User: Tryptophan is the most distinctive residue at this site, sitting in a helix beside several loops of the E3 ubiquitin-protein ligase RING1-like protein of Cinnamomum micranthum f. kanehirae. What suits an antibody Fv here?

Target: MAATTSPESYAPSTCPVDLFFDLDLALTTEEKPASGNPSPDSYVSGMPWDLSAAGICTVCMEEFGAGRGAKRMPCCHVYHDTCISTWLVIDRSCPLCRLPITF

Starting Fv: VH: QVQLVQSGAEVKKPGASVKVSCKASGYTLIKDTTHWVRQAPGQGLEWMGRINVLLDTTKYAPRLQDRVTMTRDTSTSTVYMELSSLRSEDTAVYYCARQNIFADDGSYSFDYWGQGTTVTVSS VL: DVVMTQSPLSLPVTLGQPASISCKSSQSLVNSNGYSGLNWFQQRPGQSPRRLIYKISSRASGVPDRFSGSGSGTDFTLKISRVEAEDVGVYYCMQESPSSSTFGQGTRLEIK

Modelled complex:
Amino acid sequence: MAATTSPESYAPSTCPVDLFFDLDLALTTEEKPASGNPSPDSYVSGMPWDLSAAGICTVCMEEFGAGRGAKRMPCCHVYHDTCISTWLVIDRSCPLCRLPITF
Amino acid sequence: QVQLVQSGAEVKKPGASVKVSCKASGYTLIKDTTHWVRQAPGQGLEWMGRINVLLDTTKYAPRLQDRVTMTRDTSTSTVYMELSSLRSEDTAVYYCARQNIFADDGSYSFDYWGQGTTVTVSS
Amino acid sequence: DVVMTQSPLSLPVTLGQPASISCKSSQSLVNSNGYSGLNWFQQRPGQSPRRLIYKISSRASGVPDRFSGSGSGTDFTLKISRVEAEDVGVYYCMQESPSSSTFGQGTRLEIK
């Protein structure tokens, strides 16, 4: 699959380092810190993209890429944006590790 | 506690359709993927397809994709498998099975099979 | 598509002795996000199948330690360290992929 990558967004880092970088927040949204009680869609739109994700999304069992990118949870597990948004409607935790998600 | 209960045995003529149900008991099924597997008399297991209940998406075995449909009813915790244009070769026991999403620590992973539904296709 | 080939197809074993079942896939099986596409199932006479092993080597809940799975790439093995009378049945490997799943032909285990 041909992938479009950005040098600054592809800095190899652990999940905590990515959470402290303002790249996605500066480019995509300023409302994330101000949202007190967002919907799953709102929460997911503020999550960082993982441009290096490989393998499959366990919610749908389909590969990453091919026009569908991955969102990274605070626990560093990755899922398609629509898949995790749909999951969070019924369960406010990571599908794989069950880490609670609060917002 | 958790059980998958399938509908009863069916006898059909060639060319008819059959719709088999699989109902979850003891929890709601919305987070699981349900597979359908059949076994002709004296034969091995054949995967027919799966339905992702949360996303309402399906994948079917290529040999069956023109004749099989899988659907869900989340309000009754039930999935269905419908096989059309039945032939004598479709005589089999039909099983539903639930696939868990596996957590890294193994919690919440489980696998359940229904009791099987015998479908007999004879003239 | 992916073909799963089991050997042997018939496996007579003396009670208390080890047993080993081979499963080969026609393509390398992909392992990602902690998800493995290789499973082992047991079907006792007259019963529904049950999963023994998932992700190549993880035992499903309630499966005794005498069952173990191993392998990688295209070659996979199910082992029973000491066969008991209740182990009689047919054993299947199964691959899972995004497009489809495929069972092996089955291996019938019998006590001789």

Advisor: Every structure and outcome here is predicted, and none comes from measurement. Numbering is sequential along each chain. Binder positions carry VH or VL; other numbered residues are the target's. Each trial modifies the parent, the best design so far, and is compared with it.

User: What about VH lysine 31 to valine with VL asparagine 33 to threonine?

Advisor: The lysine lies against Trp87 and Ile90 and forms a salt bridge with Asp91; the asparagine hydrogen-bonds to Ile56's backbone. The variant is a poorer predicted binder. Valine keeps the hydrophobic contacts and threonine meets Gly55, but both polar links disappear, and either loss could matter.

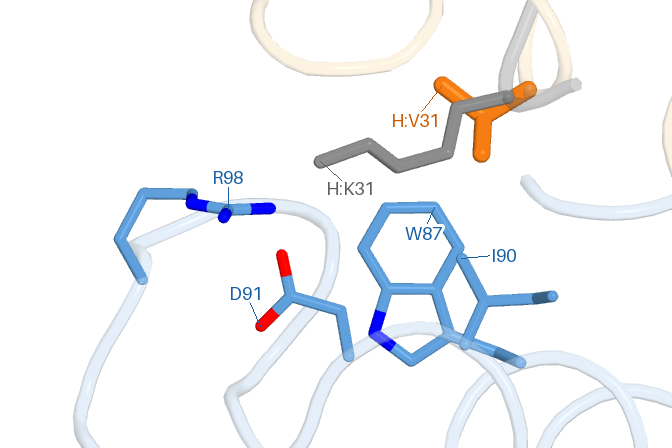
VH lysine 31 (gray) to valine (orange), with target Trp87, Ile90, Asp91 and Arg98 in blue. Each close-up shows one of several predicted models, with close polar atoms joined by dashes; the text counts only contacts that most of the models share.

User: And VH leucine 54 to tyrosine with VH aspartate 104 to lysine?

Advisor: Leucine covers Thr86, Trp87 and Ile90; aspartate hydrogen-bonds to His77 and, backbone to backbone, Leu96. This gives a far poorer predicted binder. No reliable pose emerges, so crowding and charge reversal are only possible explanations.

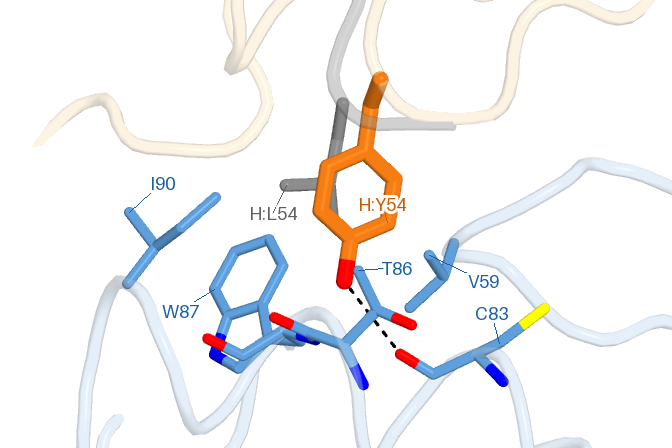
VH leucine 54 to tyrosine, with Thr86, Trp87 and Ile90.

User: VH isoleucine 30 to glycine with VL tyrosine 35 to phenylalanine?

Advisor: The originals touch Ile90 and Ile56, respectively. Predicted binding is about the same. Glycine only grazes Ile90, while phenylalanine contacts Ile56 and Met61, suggesting the hydroxyl is dispensable.

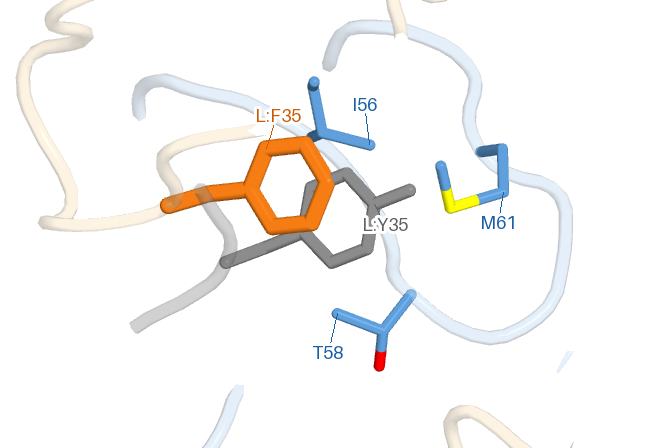
VL tyrosine 35 to phenylalanine, with Ile56, Thr58 and Met61.

User: How about VH isoleucine 101 to leucine with VL asparagine 33 to threonine?

Advisor: Isoleucine brushes Thr58, Trp87, Pro95 and Leu96; asparagine bonds to Ile56's backbone. The prediction hardly moves. Leucine meets Met61 and threonine Gly55. That threonine is tolerated here points toward losing VH Lys31 as the first trial's problem.

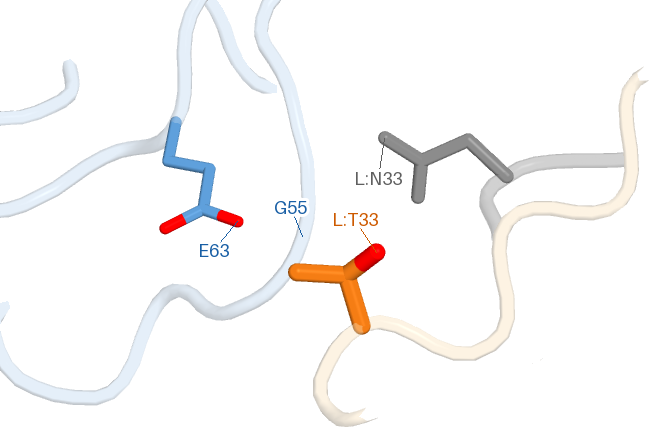
VL asparagine 33 to threonine, with Gly55 and Glu63, the parent overlaid on the new pose.

User: VH serine 107 to aspartate with VL asparagine 33 to leucine?

Advisor: Serine has no lasting target contact; asparagine has its Ile56 bond. The result is a comparable predicted binder. Aspartate finds no partner and leucine rests against Gly55, so that bond again seems optional.

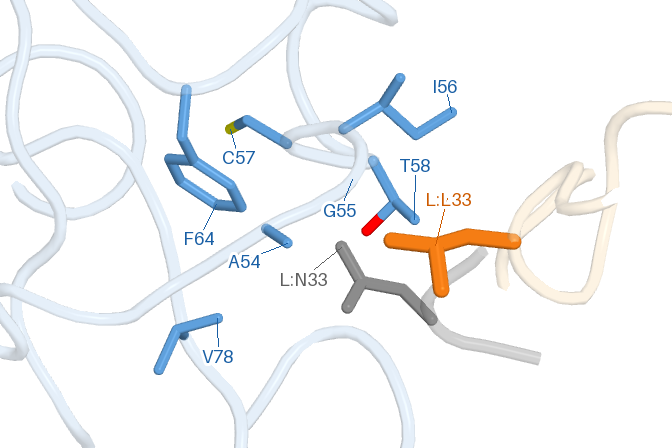
VL asparagine 33 to leucine, with Ala54, Gly55 and Ile56.

User: And VH asparagine 52 to tryptophan with VH lysine 59 to histidine?

Advisor: In CDR-H2, asparagine hydrogen-bonds to Val59's backbone and lysine forms a salt bridge with Glu62. The variant is a far poorer predicted binder and cannot be placed with confidence. Tryptophan's bulk may fit badly, and mostly neutral histidine is an unlikely replacement for lysine's charge.

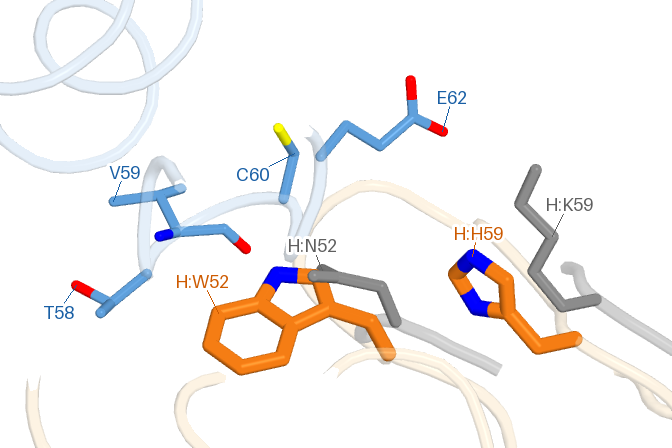
VH asparagine 52 to tryptophan and VH lysine 59 to histidine, with Val59, Cys60 and Glu62.

User: VH alanine 103 to valine with VL tyrosine 35 to leucine?

Advisor: Alanine skims Leu96 and Cys97; tyrosine leans on Ile56. Predicted binding stays level. Valine skims Leu96 and leucine retains Ile56, a contact that apparently needs no aromatic ring.

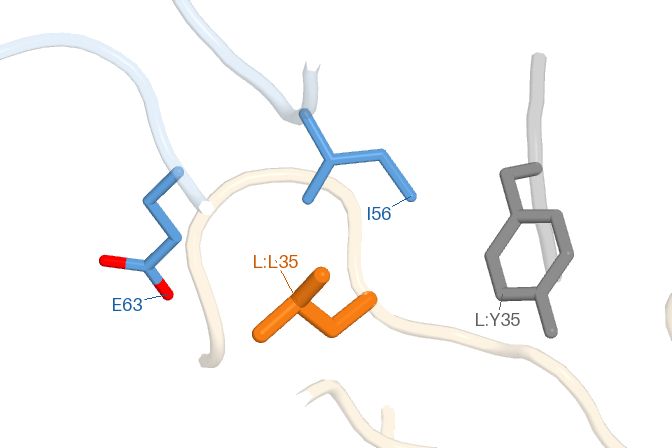
VL tyrosine 35 to leucine, with Ile56 and Glu63, the parent overlaid on the new pose.

User: What about VH asparagine 100 to glutamate with VH aspartate 105 to proline?

Advisor: Neither CDR-H3 original consistently touches the target. The pair makes a better predicted binder, which becomes the parent. Glutamate has no steady partner, but proline settles against Thr58 and Leu96. VH Phe102 also reaches Arg98, while VL Asn31 and VL Asn33 press against Ile56. Proline may add nonpolar contact and stiffen the loop, though its effect is not isolated.

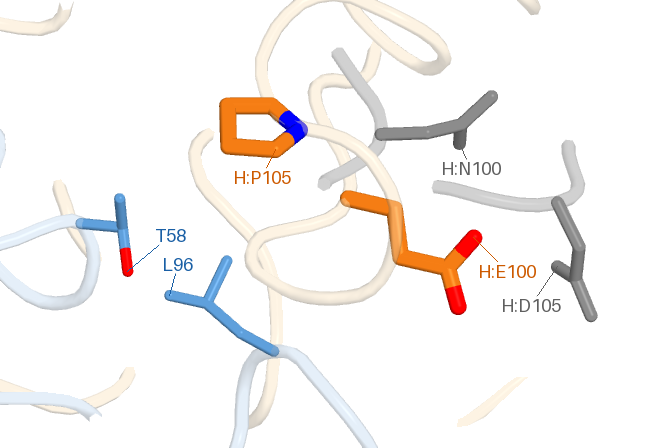
VH aspartate 105 to proline and VH asparagine 100 to glutamate, with Thr58 and Leu96, the previous parent overlaid on the new pose.

User: VH lysine 31 to tyrosine with VH proline 105 to valine?

Advisor: Lysine contacts Trp87 and Ile90 and pairs with Asp91; proline touches Thr58 and Leu96. A poorer predicted binder results. Tyrosine keeps the nonpolar contacts but offers Asp91 only a hydrogen bond, while valine shifts to Ile56 and Met61. Losing the salt bridge is again a plausible cost, as is loosening the loop.

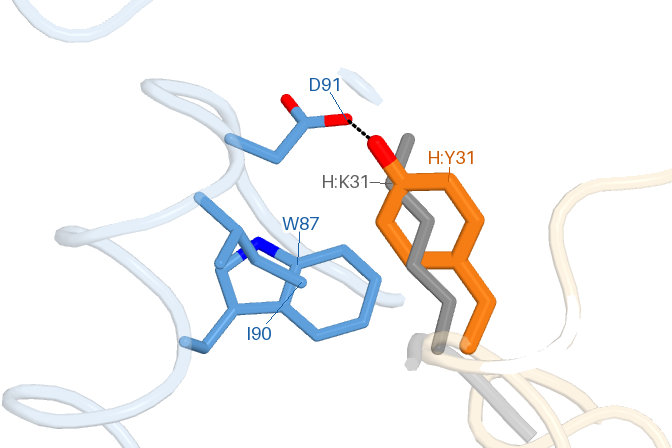
VH lysine 31 to tyrosine, with Trp87, Ile90 and Asp91.

User: And VH isoleucine 101 to serine with VH phenylalanine 102 to glycine?

Advisor: Both originals lie against Trp87, and phenylalanine also meets Pro95 and Arg98. This is a better predicted binder, and both substitutions carry forward. Serine only brushes Thr58, Val59 and Trp87, but glycine's backbone hydrogen-bonds to Thr58's backbone and side chain. VH Glu100 gains a salt bridge with Arg98, and VH Pro105 reaches Ile56 as VL Asn31 and VL Asn33 release it. Shedding bulk probably lets the loop's backbone approach the target.

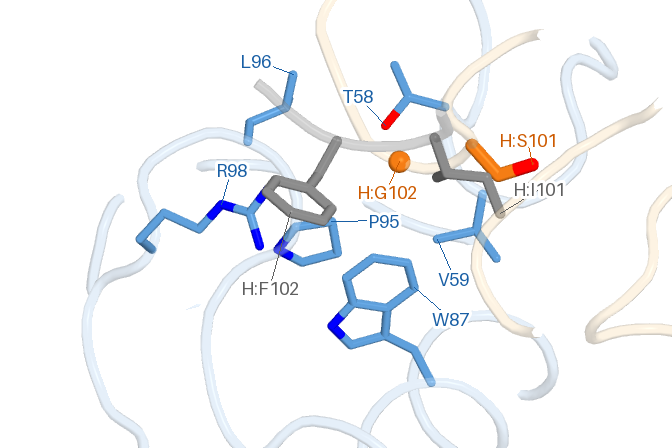
VH phenylalanine 102 to glycine and VH isoleucine 101 to serine, with Thr58, Trp87, Pro95 and Arg98.

User: How about VH alanine 103 to glutamine with VL tyrosine 35 to glutamine?

Advisor: Alanine now lightly touches Thr58, Pro95 and Leu96; tyrosine grazes Met61. The variant is a similar predicted binder. The VH glutamine keeps those light contacts, and the VL glutamine has no lasting partner. VH Glu100 loses its bridge to Arg98, suggesting that link adds little.

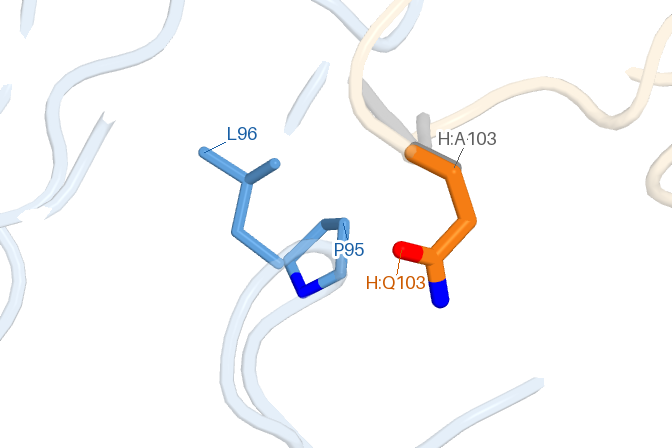
VH alanine 103 to glutamine, with Pro95 and Leu96.

User: VH glycine 102 to leucine with VL tyrosine 35 to arginine?

Advisor: Glycine bonds to Thr58; tyrosine just reaches Met61. Together the substitutions make a far poorer predicted binder. Leucine meets Pro95, arginine finds no steady contact, and the Thr58 bonds and Arg98 bridge vanish, although VL Asn33 regains its Ile56 bond. Since VL position 35 tolerates several other residues, losing glycine is the likelier cause, but arginine's charge could contribute.

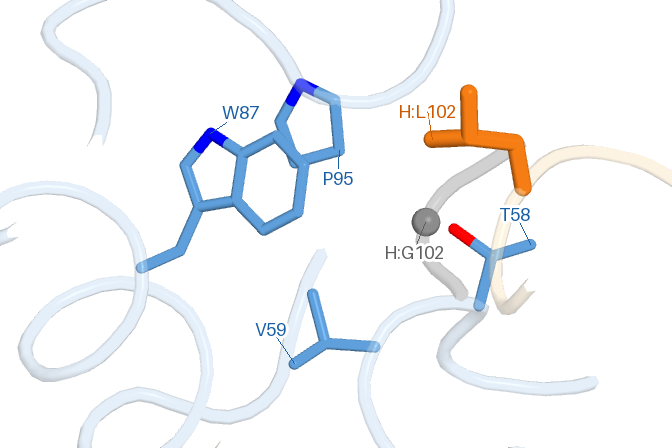
VH glycine 102 to leucine, with Thr58, Val59, Trp87 and Pro95.

User: And VH alanine 103 to isoleucine with VL serine 58 to asparagine?

Advisor: Alanine skims Thr58, Pro95 and Leu96; the CDR-L2 serine has no regular partner. This one is a poorer predicted binder. Isoleucine grazes Pro95 and Arg98, and asparagine stays unengaged. VH Glu100 loses Arg98, and Ile56 passes from VH Pro105 back to VL Asn31 and VL Asn33. CDR-H3 may be displaced, but the contacts give no clear explanation.

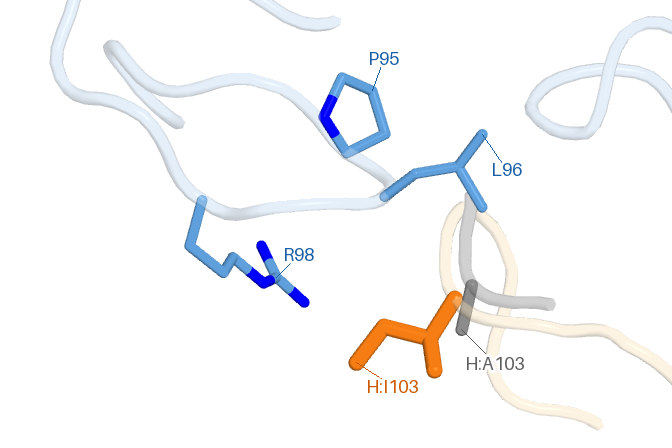
VH alanine 103 to isoleucine, with Pro95, Leu96 and Arg98.

User: What about VH arginine 50 to lysine with VH asparagine 52 to glycine?

Advisor: Arginine forms a salt bridge with Glu62; asparagine bonds to Val59's backbone. The outcome is a far poorer predicted binder, with no dependable pose. Lysine may lack arginine's reach, and glycine has no side chain to offer Val59.

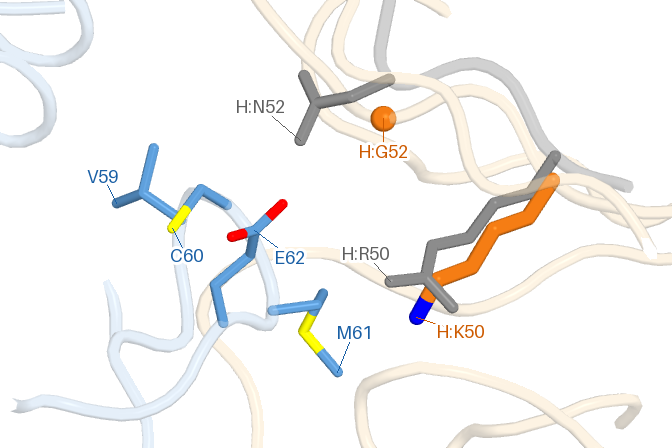
VH arginine 50 to lysine and VH asparagine 52 to glycine, with Val59, Cys60, Met61 and Glu62.

User: VH asparagine 52 to tryptophan with VH glycine 102 to methionine?

Advisor: The originals hydrogen-bond to Val59 and Thr58, respectively. Replacing them yields a far poorer predicted binder. Tryptophan keeps a Val59 backbone bond and covers Val59 and Cys60, while methionine meets Trp87 and Pro95 without bonding to Thr58. VH Leu55 loses Val59, VH Glu100 loses Arg98 and VH Pro105 loses Ile56. Bulk at either position may disturb the fit.

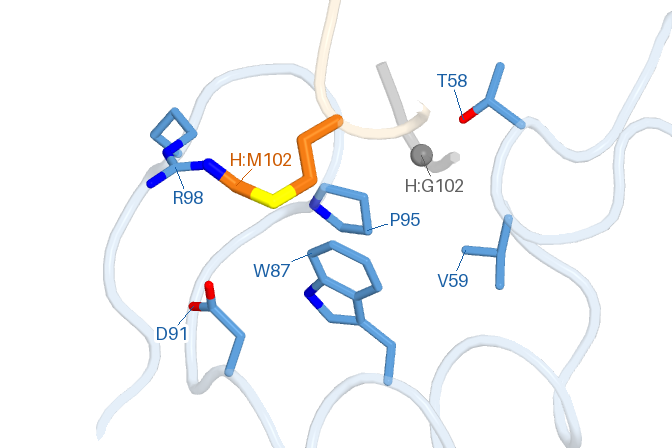
VH glycine 102 to methionine, with Thr58, Trp87 and Pro95.

User: And VH threonine 34 to isoleucine with VL glutamate 96 to histidine?

Advisor: Neither original, in CDR-H1 and CDR-L3 respectively, has a lasting target contact. The variant is a better predicted binder and becomes the parent. Isoleucine remains unengaged, while histidine and VL Pro98 both close against Met61. A mostly neutral ring probably suits methionine better than a carboxylate does, though isoleucine could help indirectly.

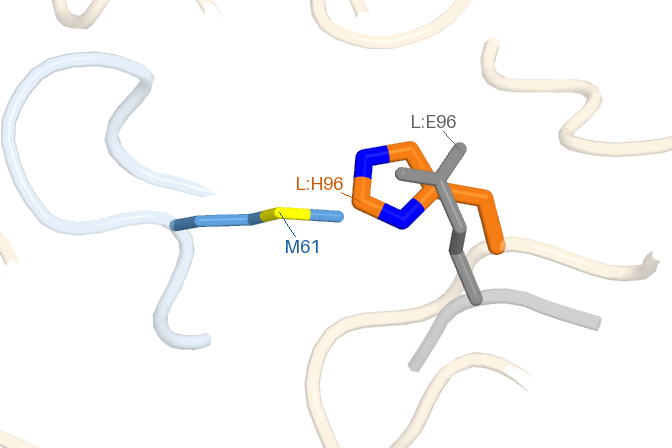
VL glutamate 96 to histidine, with Met61.

User: How about VH asparagine 52 to glutamine with VH aspartate 104 to tryptophan?

Advisor: Asparagine bonds to Val59's backbone; aspartate now rests against Tyr10 and hydrogen-bonds to it. This is a far poorer predicted binder. Glutamine keeps the Val59 bond, while tryptophan touches Tyr10, Thr58 and Leu96 without a hydrogen bond. VL His96 and VL Pro98 lose Met61, so either larger residue may shift the Fv.

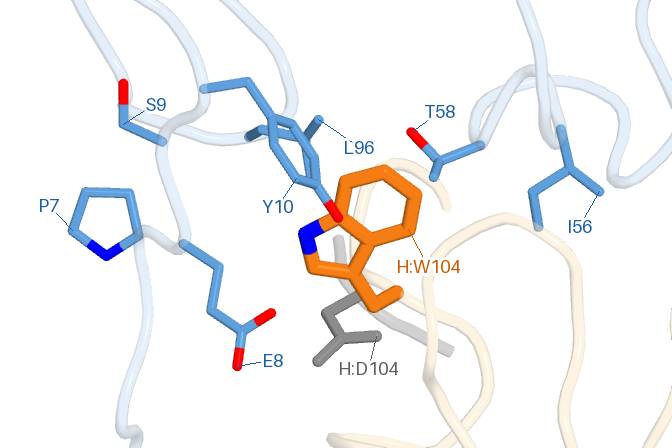
VH aspartate 104 to tryptophan, with Tyr10, Thr58 and Leu96.

User: Which design is best overall?

Advisor: The current parent, a far better predicted binder than the start. It carries VH Ile34, VH Glu100, VH Ser101, VH Gly102, VH Pro105 and VL His96.

Final Fv: VH: QVQLVQSGAEVKKPGASVKVSCKASGYTLIKDTIHWVRQAPGQGLEWMGRINVLLDTTKYAPRLQDRVTMTRDTSTSTVYMELSSLRSEDTAVYYCARQESGADPGSYSFDYWGQGTTVTVSS VL: DVVMTQSPLSLPVTLGQPASISCKSSQSLVNSNGYSGLNWFQQRPGQSPRRLIYKISSRASGVPDRFSGSGSGTDFTLKISRVEAEDVGVYYCMQHSPSSSTFGQGTRLEIK

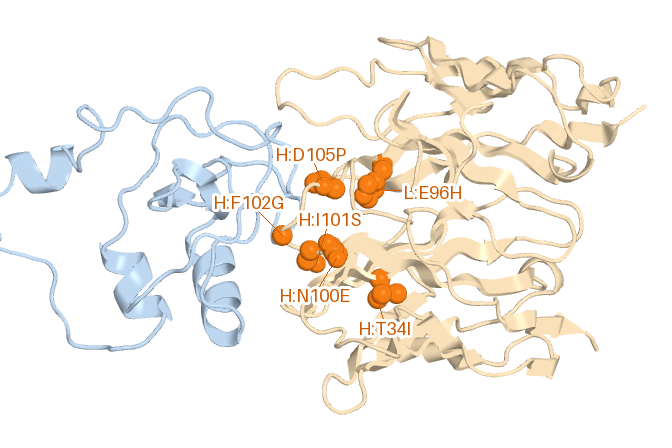
The final complex, target pale blue and binder pale orange, with side chains that differ from the start as orange spheres.

User: What does this target want from a binder?

Advisor: Substitutions come in pairs, so individual preferences are inferred. At the helix, the predictions favor VH Lys31 lying across Trp87 and Ile90 with its charge at Asp91, and aliphatic VH Leu54 and VH Leu55 around Thr86. Along the neighboring loop, they favor the compact amide of VH Asn52 at Val59, with positive VH Arg50 and VH Lys59 at Glu62.

In CDR-H3, they favor small VH Ser101 and VH Gly102, allowing backbone bonds to Thr58, then VH Asp104 at Tyr10 and VH Pro105 against Tyr10, Ile56 and Met61. The rings of VL His96 and VL Pro98 also cover Met61, while VL positions 33 and 35 appear more forgiving.

The predictions disfavor removing the charge at VH position 31, replacing VH Asn52, and adding bulk at VH positions 54, 102 or 104.